The target is a DUF2249 domain-containing protein from Eubacteriales.

Target sequence: MSYENWKGKAQWFQTMDVRHIQGSFFEGLKKRAEALEVGEGLHIIQTFEPHPLYAVMEGLGYEHHTEQRGEAEFHVWFCRVEKKEGDSSAPFKPLALLNYPMIKVSASVR

Starting binder, a nanobody numbered sequentially along its chain: DVQLQESGGGLVQAGGSLRLSCAASGSIDDFYQVGWWRQAPGKEREFVARILIDGSTKLADSVKGRFTISIDSAENTLALQMNRLKPEDTAVYYCFANLFNNYWGQGTQVTVSS

Predicted starting complex, target first:
Amino acid sequence: MSYENWKGKAQWFQTMDVRHIQGSFFEGLKKRAEALEVGEGLHIIQTFEPHPLYAVMEGLGYEHHTEQRGEAEFHVWFCRVEKKEGDSSAPFKPLALLNYPMIKVSASVR
Amino acid sequence: DVQLQESGGGLVQAGGSLRLSCAASGSIDDFYQVGWWRQAPGKEREFVARILIDGSTKLADSVKGRFTISIDSAENTLALQMNRLKPEDTAVYYCFANLFNNYWGQGTQVTVSS
Repeated sequence: MSYENWKGKAQWFQTMDVRHIQGSFFEGLKKRAEALEVGEGLHIIQTFEPHPLYAVMEGLGYEHHTEQRGEAEFHVWFCRVEKKEGDSSAPFKPLALLNYPMIKVSASVR
Repeated sequence: DVQLQESGGGLVQAGGSLRLSCAASGSIDDFYQVGWWRQAPGKEREFVARILIDGSTKLADSVKGRFTISIDSAENTLALQMNRLKPEDTAVYYCFANLFNNYWGQGTQVTVSS
């Protein structure tokens, strides 16, 4: 919806800077997002615009606002604006994966 | 989990060329993007090039016209062709991939002598 409706709260959202994290942070982020109430949110700093994450968070009832503050510095604020009916009882379905072709990078293991 | 391994680095004279490759191993999942970053001594890691799952590419301004990023679908490797190398391209080059989680390679040294 509109970032203007929750912009004043976004400055207080907890920040997760994930730009150089090796490995898994997503499960923790998702669990936190599932636990937040309407009006609460997260501030994520990433090296690229994280389009797949937008769909995950939308499925949990979040709006987002993204600002690029450098060539590889994207700030995304997610605010929960509703709780979706199925969030508490069913696994999240990643709609973003259905809309993006996948690229695999693989080779023989040494 | 996923492990990325770079290869193709080395010492080259200014004006020369190198081709870097990145291979993935372990539990290979689909990725949203794959790319290259580099880090010179005493500097922050900086973006070089990336490919998104829709095939679109982006290169840093400092390497446009000299570097080409590609995916070798037969080998399932990410490649970086580096032409007209300059001493300022000297750095450790890291392969990077992600969908939700971030995966970094261990890095390969590229040294360009004048």

Every structure and binding effect here is a computer prediction, not a measurement.

## Design 1: Positions 29 and 33

Q: In the binder's CDR1, Asp29 grazes the target's Lys104, and Gln33 rests on its Phe48. What does Asp29→Phe/Gln33→Val do?

A: The modelled interaction gets much stronger, and this becomes the running best. The binder repositions, with Phe29 against the target's Val105 and Val33 on Phe48. Binder Asn101 gains a hydrogen bond to target Ser24, while binder Leu99 leaves target Pro52. Nonpolar side chains plausibly suit these nonpolar partners, but neither mutation can be credited alone.

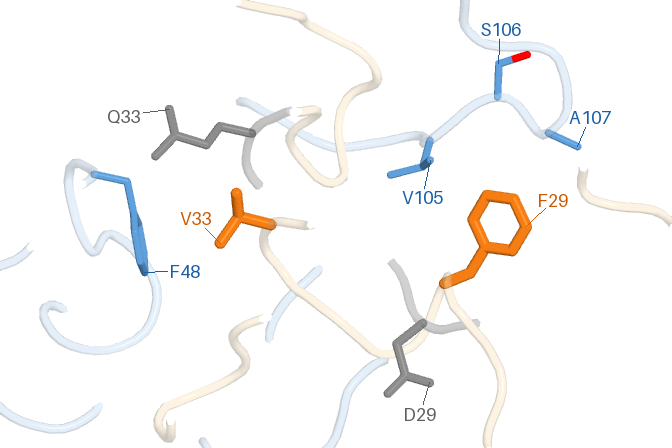
Asp29→Phe/Gln33→Val near target Phe48 and Val105, with old side chains gray, new ones orange and target residues blue. Only one of the repeated predictions is pictured each time, with dashes for its possible hydrogen bonds; the text follows the consensus of the predictions, so the two can differ.

## Design 2: Positions 53, 54 and 101

Q: The binder's CDR2 residues Ile53 and Asp54 brush target Met102 and Ile103. In CDR3, Asn101 hydrogen-bonds to target Ser24 and the backbone of Phe25 and Phe26. How does Ile53→Pro/Asp54→Arg/Asn101→Ser fare?

A: It ranks far worse than the running best, and no reliable complex emerges. Serine may be too short to replace asparagine's hydrogen bonds, though proline could also distort CDR2.

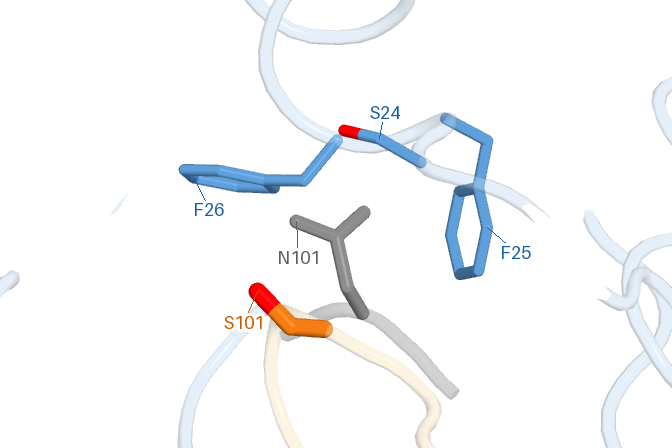
Asn101→Ser laid onto the earlier design's pose, beside target Ser24, Phe25 and Phe26.

## Design 3: Position 100

Q: Binder Phe100 sits against target Phe26, Pro52 and Val56. Can Phe100→Leu do the same job?

A: Computed binding goes down, so phenylalanine stays. Leucine keeps those partners and also reaches target Phe92, so the contacts alone do not explain the loss. A broad aromatic ring may fill this hydrophobic patch more snugly.

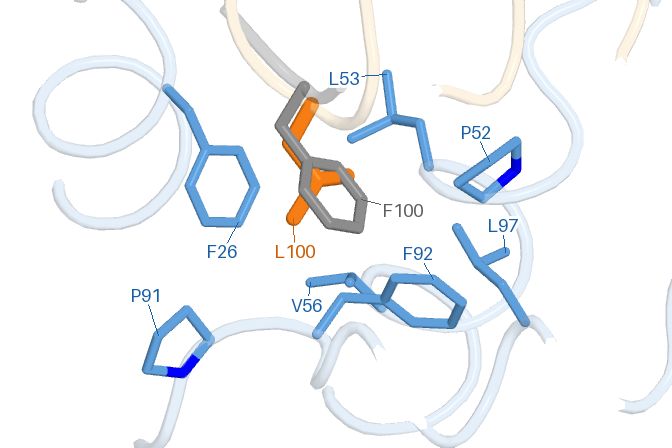
Phe100→Leu among target Phe26, Pro52, Val56 and Phe92.

## Design 4: Position 102

Q: Binder Asn102 lies against target Phe25 and hydrogen-bonds to Gln46 and the backbone of Val18 and Ile21. What follows from Asn102→Leu?

A: The result is a far poorer predicted binder, with no dependable placement on the target. Leucine is similar in size but has no amide, so it probably leaves the target's polar groups without a partner.

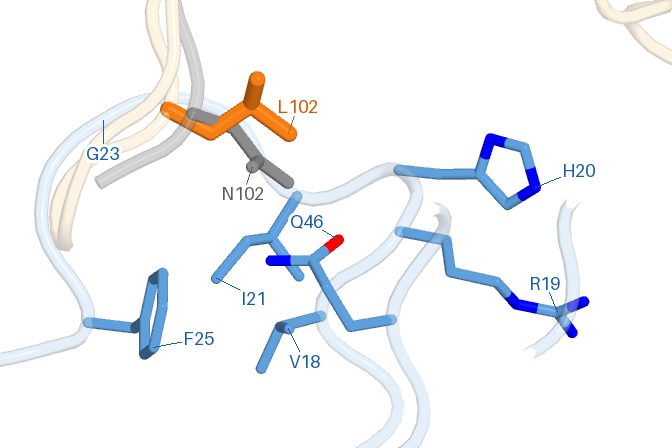
Asn102→Leu with target Val18, Ile21, Phe25 and Gln46.

## Design 5: Positions 32 and 99

Q: Binder Tyr32 contacts target Phe48 and Pro52 and hydrogen-bonds to His51, while binder Leu99 touches target Leu97. What about Tyr32→Asp/Leu99→Phe?

A: The pair is expected to hurt badly, and the binder finds no convincing pose. Replacing a ring with a small charged group beside Phe48 and Pro52 is a plausible cause, although this design cannot separate the mutations.

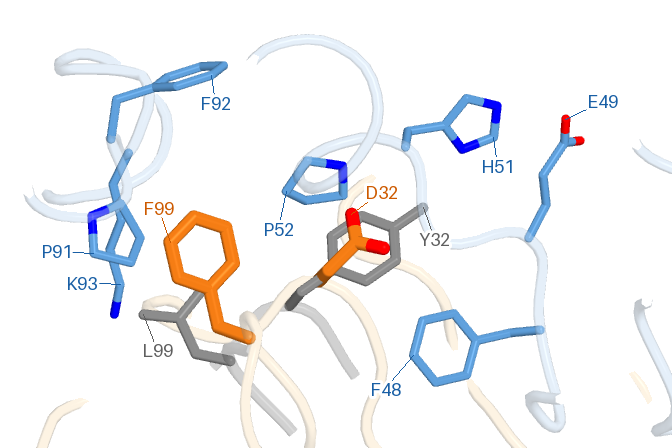
Tyr32→Asp/Leu99→Phe near target Phe48, His51 and Pro52.

## Design 6: Positions 57 and 101

Q: Binder Thr57 skims target Val109 and Arg110, and Asn101 bonds to the target's Ser24–Phe26 stretch. Where does Thr57→Glu/Asn101→Thr rank?

A: Far below the running best, without a trustworthy model of the complex. Threonine is polar, but its short, branched side chain may not reach the backbone as asparagine does. Glu57 could share the blame.

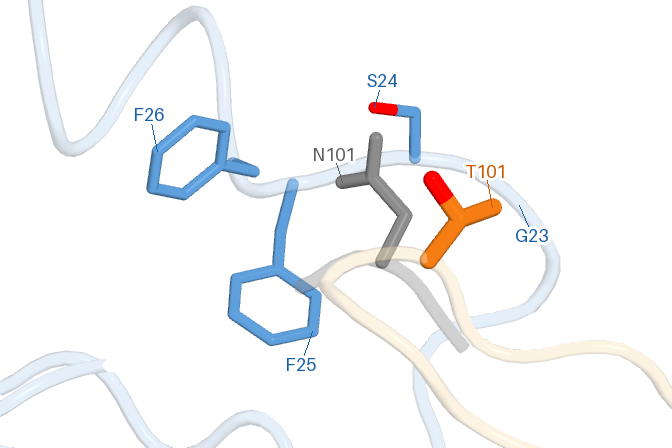
Asn101→Thr beside target Gly23, Ser24, Phe25 and Phe26.

## Design 7: Positions 53 and 98

Q: Binder Ile53 has only glancing contact with target Met102, and binder Asn98 leans on target Phe48. What comes of Ile53→Asp/Asn98→Leu?

A: The modelled interaction gets much weaker. Leu98 still meets Phe48, but the binder shifts and Asp53 lands against target Phe92 and Leu95. Binder Phe29 gains contacts, while Tyr32 loses Phe48 and its hydrogen bond to target His51. A charge among hydrophobic residues, or crowding by Leu98, could be responsible.

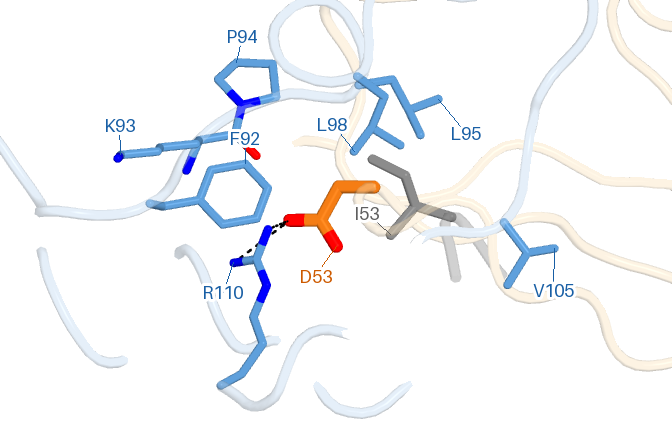
Ile53→Asp near target Phe92, Pro94 and Leu95.

## Design 8: Positions 32, 100 and 101

Q: Binder Tyr32 and Phe100 both touch target Pro52, and Asn101 holds the target backbone at Phe25 and Phe26. What is the effect of Tyr32→Trp/Phe100→Leu/Asn101→Met?

A: Computed binding drops sharply, and no credible pose is found. Leu100 was already unfavorable alone, and methionine cannot reproduce asparagine's hydrogen bonds. Those likely costs leave tryptophan's own effect unknown.

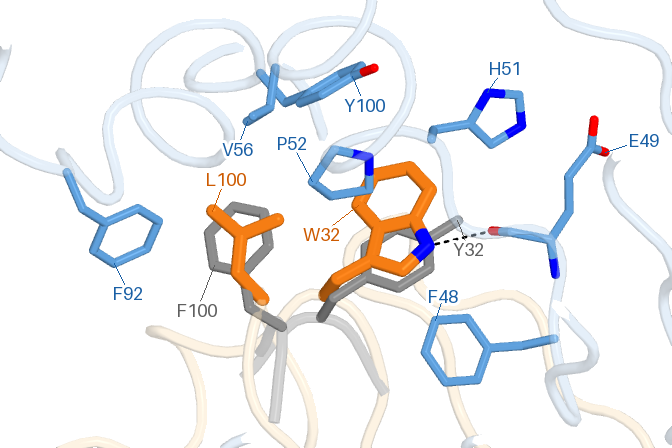
Tyr32→Trp/Phe100→Leu with target Phe48, His51, Pro52 and Val56.

## Design 9: Positions 54, 55 and 101

Q: Binder Asp54 and Gly55 just reach target Ile103 and Val109, and Asn101 nestles against target Ser24. How does Asp54→Phe/Gly55→Ile/Asn101→Trp compare?

A: It is a much poorer predicted binder whose position on the target is uncertain. Tryptophan may be too bulky to approach the target backbone as asparagine does, and losing glycine could strain the CDR2 turn.

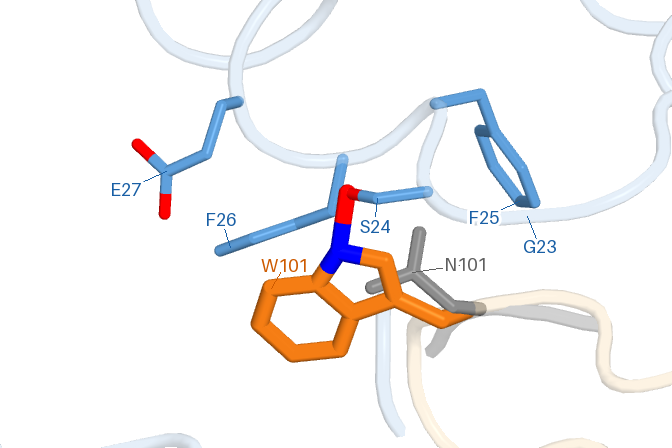
Asn101→Trp beside the target stretch from Gly23 to Glu27.

## Design 10: Positions 31, 58 and 101

Q: Binder Phe31 has no consistent partner, Lys58 grazes target Glu71, and Asn101 bonds to target Ser24, Phe25 and Phe26. What does Phe31→Tyr/Lys58→Thr/Asn101→Asp bring?

A: It ranks better and takes over as the running best. Asp101 preserves asparagine's contacts, and binder Arg50 gains hydrogen bonds to the backbone of target Thr47 and Glu71. Neither Tyr31 nor Thr58 makes lasting contact. Aspartate has asparagine's reach, and its carboxylate may suit backbone NH groups especially well, but the gain belongs to the mutations as a set.

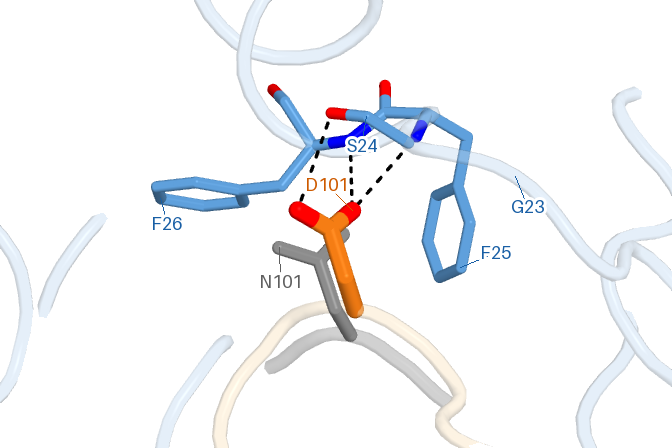
Asn101→Asp with target Gly23, Ser24, Phe25 and Phe26.

## Design 11: Position 98

Q: Binder Asn98 lies against the ring of target Phe48. What happens with Asn98→Ala?

A: Computed binding goes up, making this the running best. Alanine still touches Phe48, binder Leu99 returns to target Pro52, and binder Asn102 picks up its hydrogen bond to target Gln46 again. A small nonpolar side chain may let CDR3 settle more comfortably, which would also fit the result with the larger leucine in design 7.

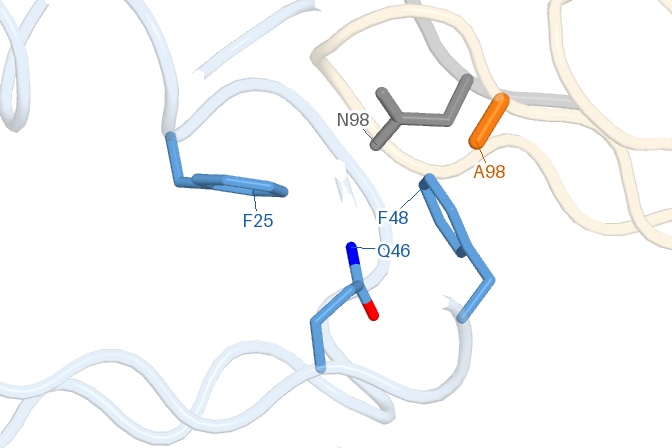
Asn98→Ala near target Phe25, Gln46 and Phe48.

## Design 12: Position 96

Q: Binder Phe96 also meets target Phe48. Does Phe96→Asp help or hurt?

A: It is expected to hurt, and Phe96 is retained. Aspartate makes no stable contact with the target, and the binder moves. The loss of ring-against-ring packing is the likely reason.

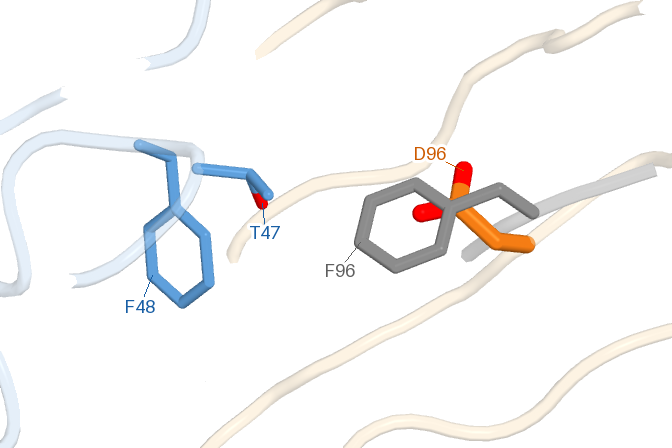
Phe96→Asp beside target Thr47 and Phe48.

## Design 13: Position 101

Q: Binder Asp101 hydrogen-bonds to target Ser24 and the backbone of Phe25 and Phe26. What does Asp101→Tyr change?

A: The modelled interaction weakens greatly. Tyrosine lies along target Gly23, Ser24 and Glu27 and hydrogen-bonds to Glu27, but aspartate's bonds are gone. The pose shifts, and binder Arg50 lets go of target Thr47. This lone mutation suggests that a larger contact surface cannot replace a compact group bonded to the backbone.

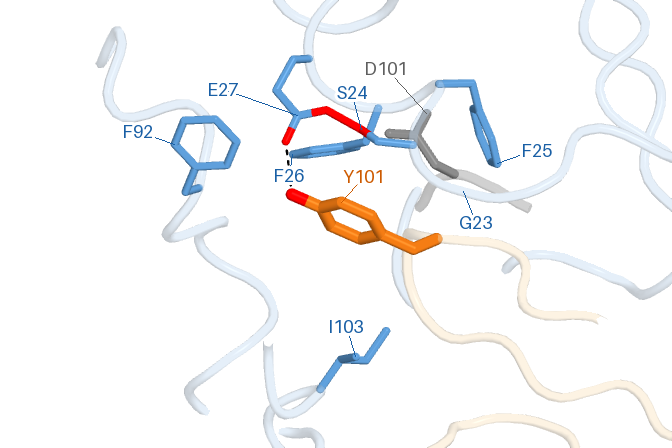
Asp101→Tyr with target Gly23, Ser24, Phe25, Phe26 and Glu27.

## Design 14: Positions 32, 53 and 99

Q: Binder Tyr32 covers target Phe48, His51 and Pro52, Ile53 now has no regular partner, and Leu99 touches Pro52. How does Tyr32→Trp/Ile53→Arg/Leu99→Arg turn out?

A: It ranks about level, so the running best stands. Trp32 keeps tyrosine's partners and hydrogen-bonds to the backbone of target Glu49. Arg53 reaches target Leu95 and Ile103, and Arg99 touches Pro52 and Phe92. However, the binder shifts and its Arg50 loses the bond to target Thr47. Gains and losses may cancel, and another aromatic residue seems tolerable at 32.

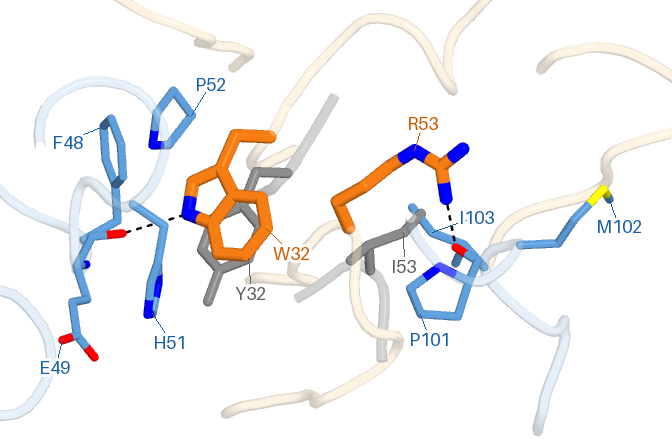
Tyr32→Trp/Ile53→Arg near target Phe48, Glu49, His51, Pro52 and Ile103.

## Design 15: Positions 32 and 33

Q: Binder Tyr32 and Val33 both press on target Phe48, with tyrosine extending to His51 and Pro52. What is the outcome of Tyr32→Arg/Val33→Asp?

A: This is a far poorer predicted binder. Arg32 hydrogen-bonds to His51 and touches Pro52 but gives up Phe48, while Asp33 sits against that ring. Exchanging Phe48's hydrophobic cover for charged groups is probably costly, whichever mutation matters more.

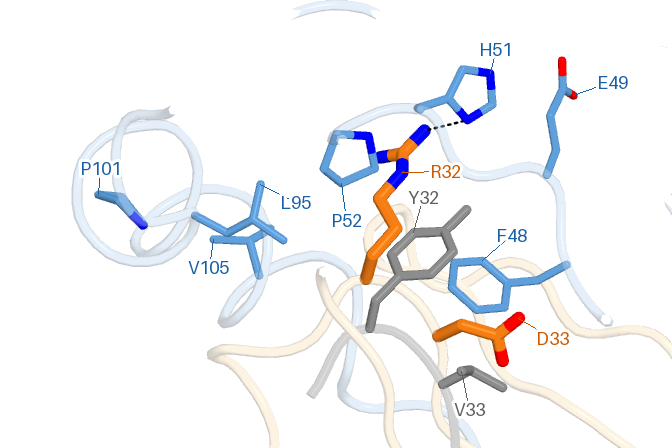
Tyr32→Arg/Val33→Asp with target Phe48, His51 and Pro52.

## Design 16: Positions 33, 54 and 99

Q: Binder Val33 contacts target Phe48, Asp54 has no persistent partner, and Leu99 rests on target Pro52. What about Val33→Trp/Asp54→Val/Leu99→Asp?

A: Computed binding falls steeply. Trp33 stays on Phe48 and Val54 meets the target's Tyr100, but Asp99 leaves Pro52 and only skims Phe48 and Phe92. Binder Phe47 and Arg50 lose contacts with target Glu71 and Thr47, respectively. Tryptophan may crowd the interface, or aspartate may be ill suited to its nonpolar surroundings.

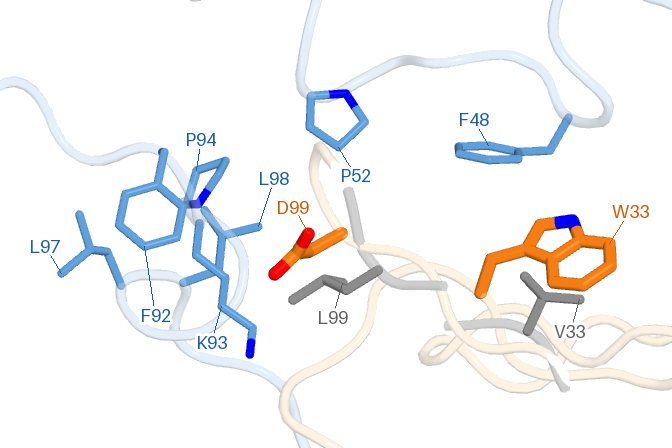
Val33→Trp/Leu99→Asp near target Phe48, Pro52 and Phe92.

## Design 17: Positions 32 and 101

Q: Binder Tyr32 spans target Phe48, His51 and Pro52, and Asp101 bonds to the target's Ser24–Phe26 stretch. How does Tyr32→Lys/Asp101→Glu perform?

A: The combination ranks far worse. In a shifted pose, Lys32 retains only Phe48, and binder Phe96 loses that ring. Glu101 touches target Gly23 and Ser24 without aspartate's hydrogen bonds. Since glutamate keeps the charge, length seems to matter at 101, though the missing tyrosine may contribute too.

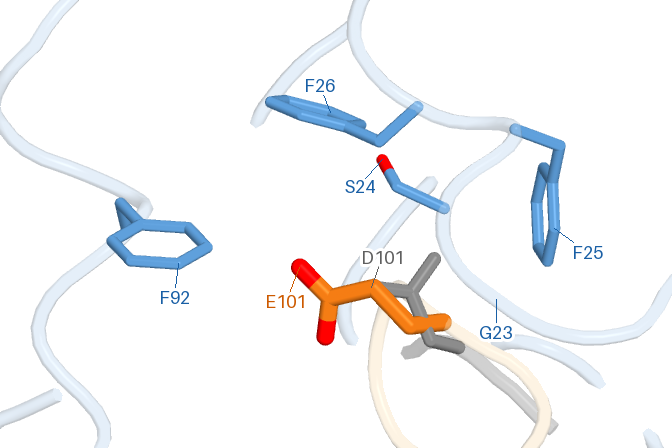
Asp101→Glu beside target Gly23, Ser24, Phe25 and Phe26.

## Design 18: Position 99

Q: Binder Leu99 sits on target Pro52. What does Leu99→Phe do by itself?

A: Computed binding is essentially unchanged, and leucine stays. Phenylalanine keeps Pro52 and adds target Leu95 with no evident benefit. This tolerance points to Tyr32→Asp as the likelier problem in design 5, although the surrounding sequence differed there.

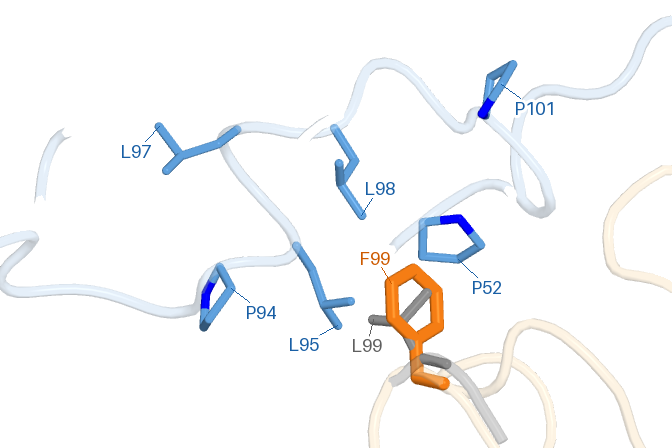
Leu99→Phe near target Pro52, Leu95 and Leu97.

## What the predictions favor

The best overall is design 11, which carries Asp29→Phe/Phe31→Tyr/Gln33→Val/Lys58→Thr/Asn98→Ala/Asn101→Asp. It is a far better predicted binder than the start, with a confidently modelled interface.

Final sequence: DVQLQESGGGLVQAGGSLRLSCAASGSIFDYYVVGWWRQAPGKEREFVARILIDGSTTLADSVKGRFTISIDSAENTLALQMNRLKPEDTAVYYCFAALFDNYWGQGTQVTVSS

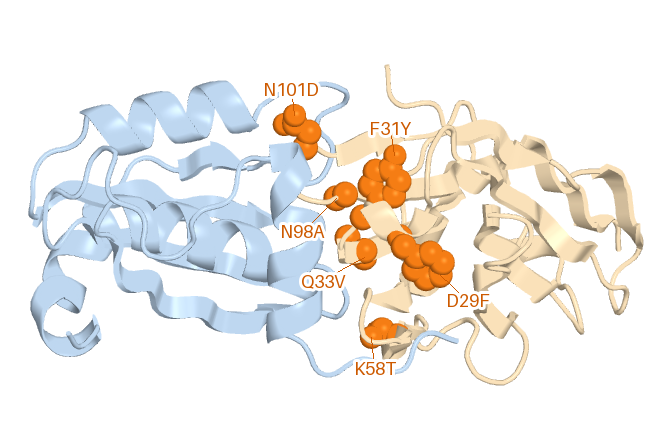
The whole final complex, with the target pale blue, the binder pale orange and side chains that differ from the start as orange spheres.

The predictions favor hydrophobic cover for target Phe48 and Pro52. On the binder, that means an aromatic residue at 32, phenylalanine at 96 and small nonpolar side chains such as Val33 and Ala98. Phenylalanine is preferred to leucine at 100, against target Phe26, Pro52 and Val56, while position 99 accepts either.

They also favor short polar side chains facing the target's backbone: aspartate or asparagine at binder position 101 for Ser24–Phe26, and asparagine at 102 for Val18 and the Gln46 side chain. Binder Trp37, Phe47, Arg50 and Trp104 add supporting contacts, though none was mutated.

The changes to avoid, on these predictions, are charges at binder positions 32, 33 and 96, longer or bulkier residues at 101, and a hydrophobic replacement at 102. Extra contacts at the edges are not expected to make up for losing the central packing and hydrogen bonds.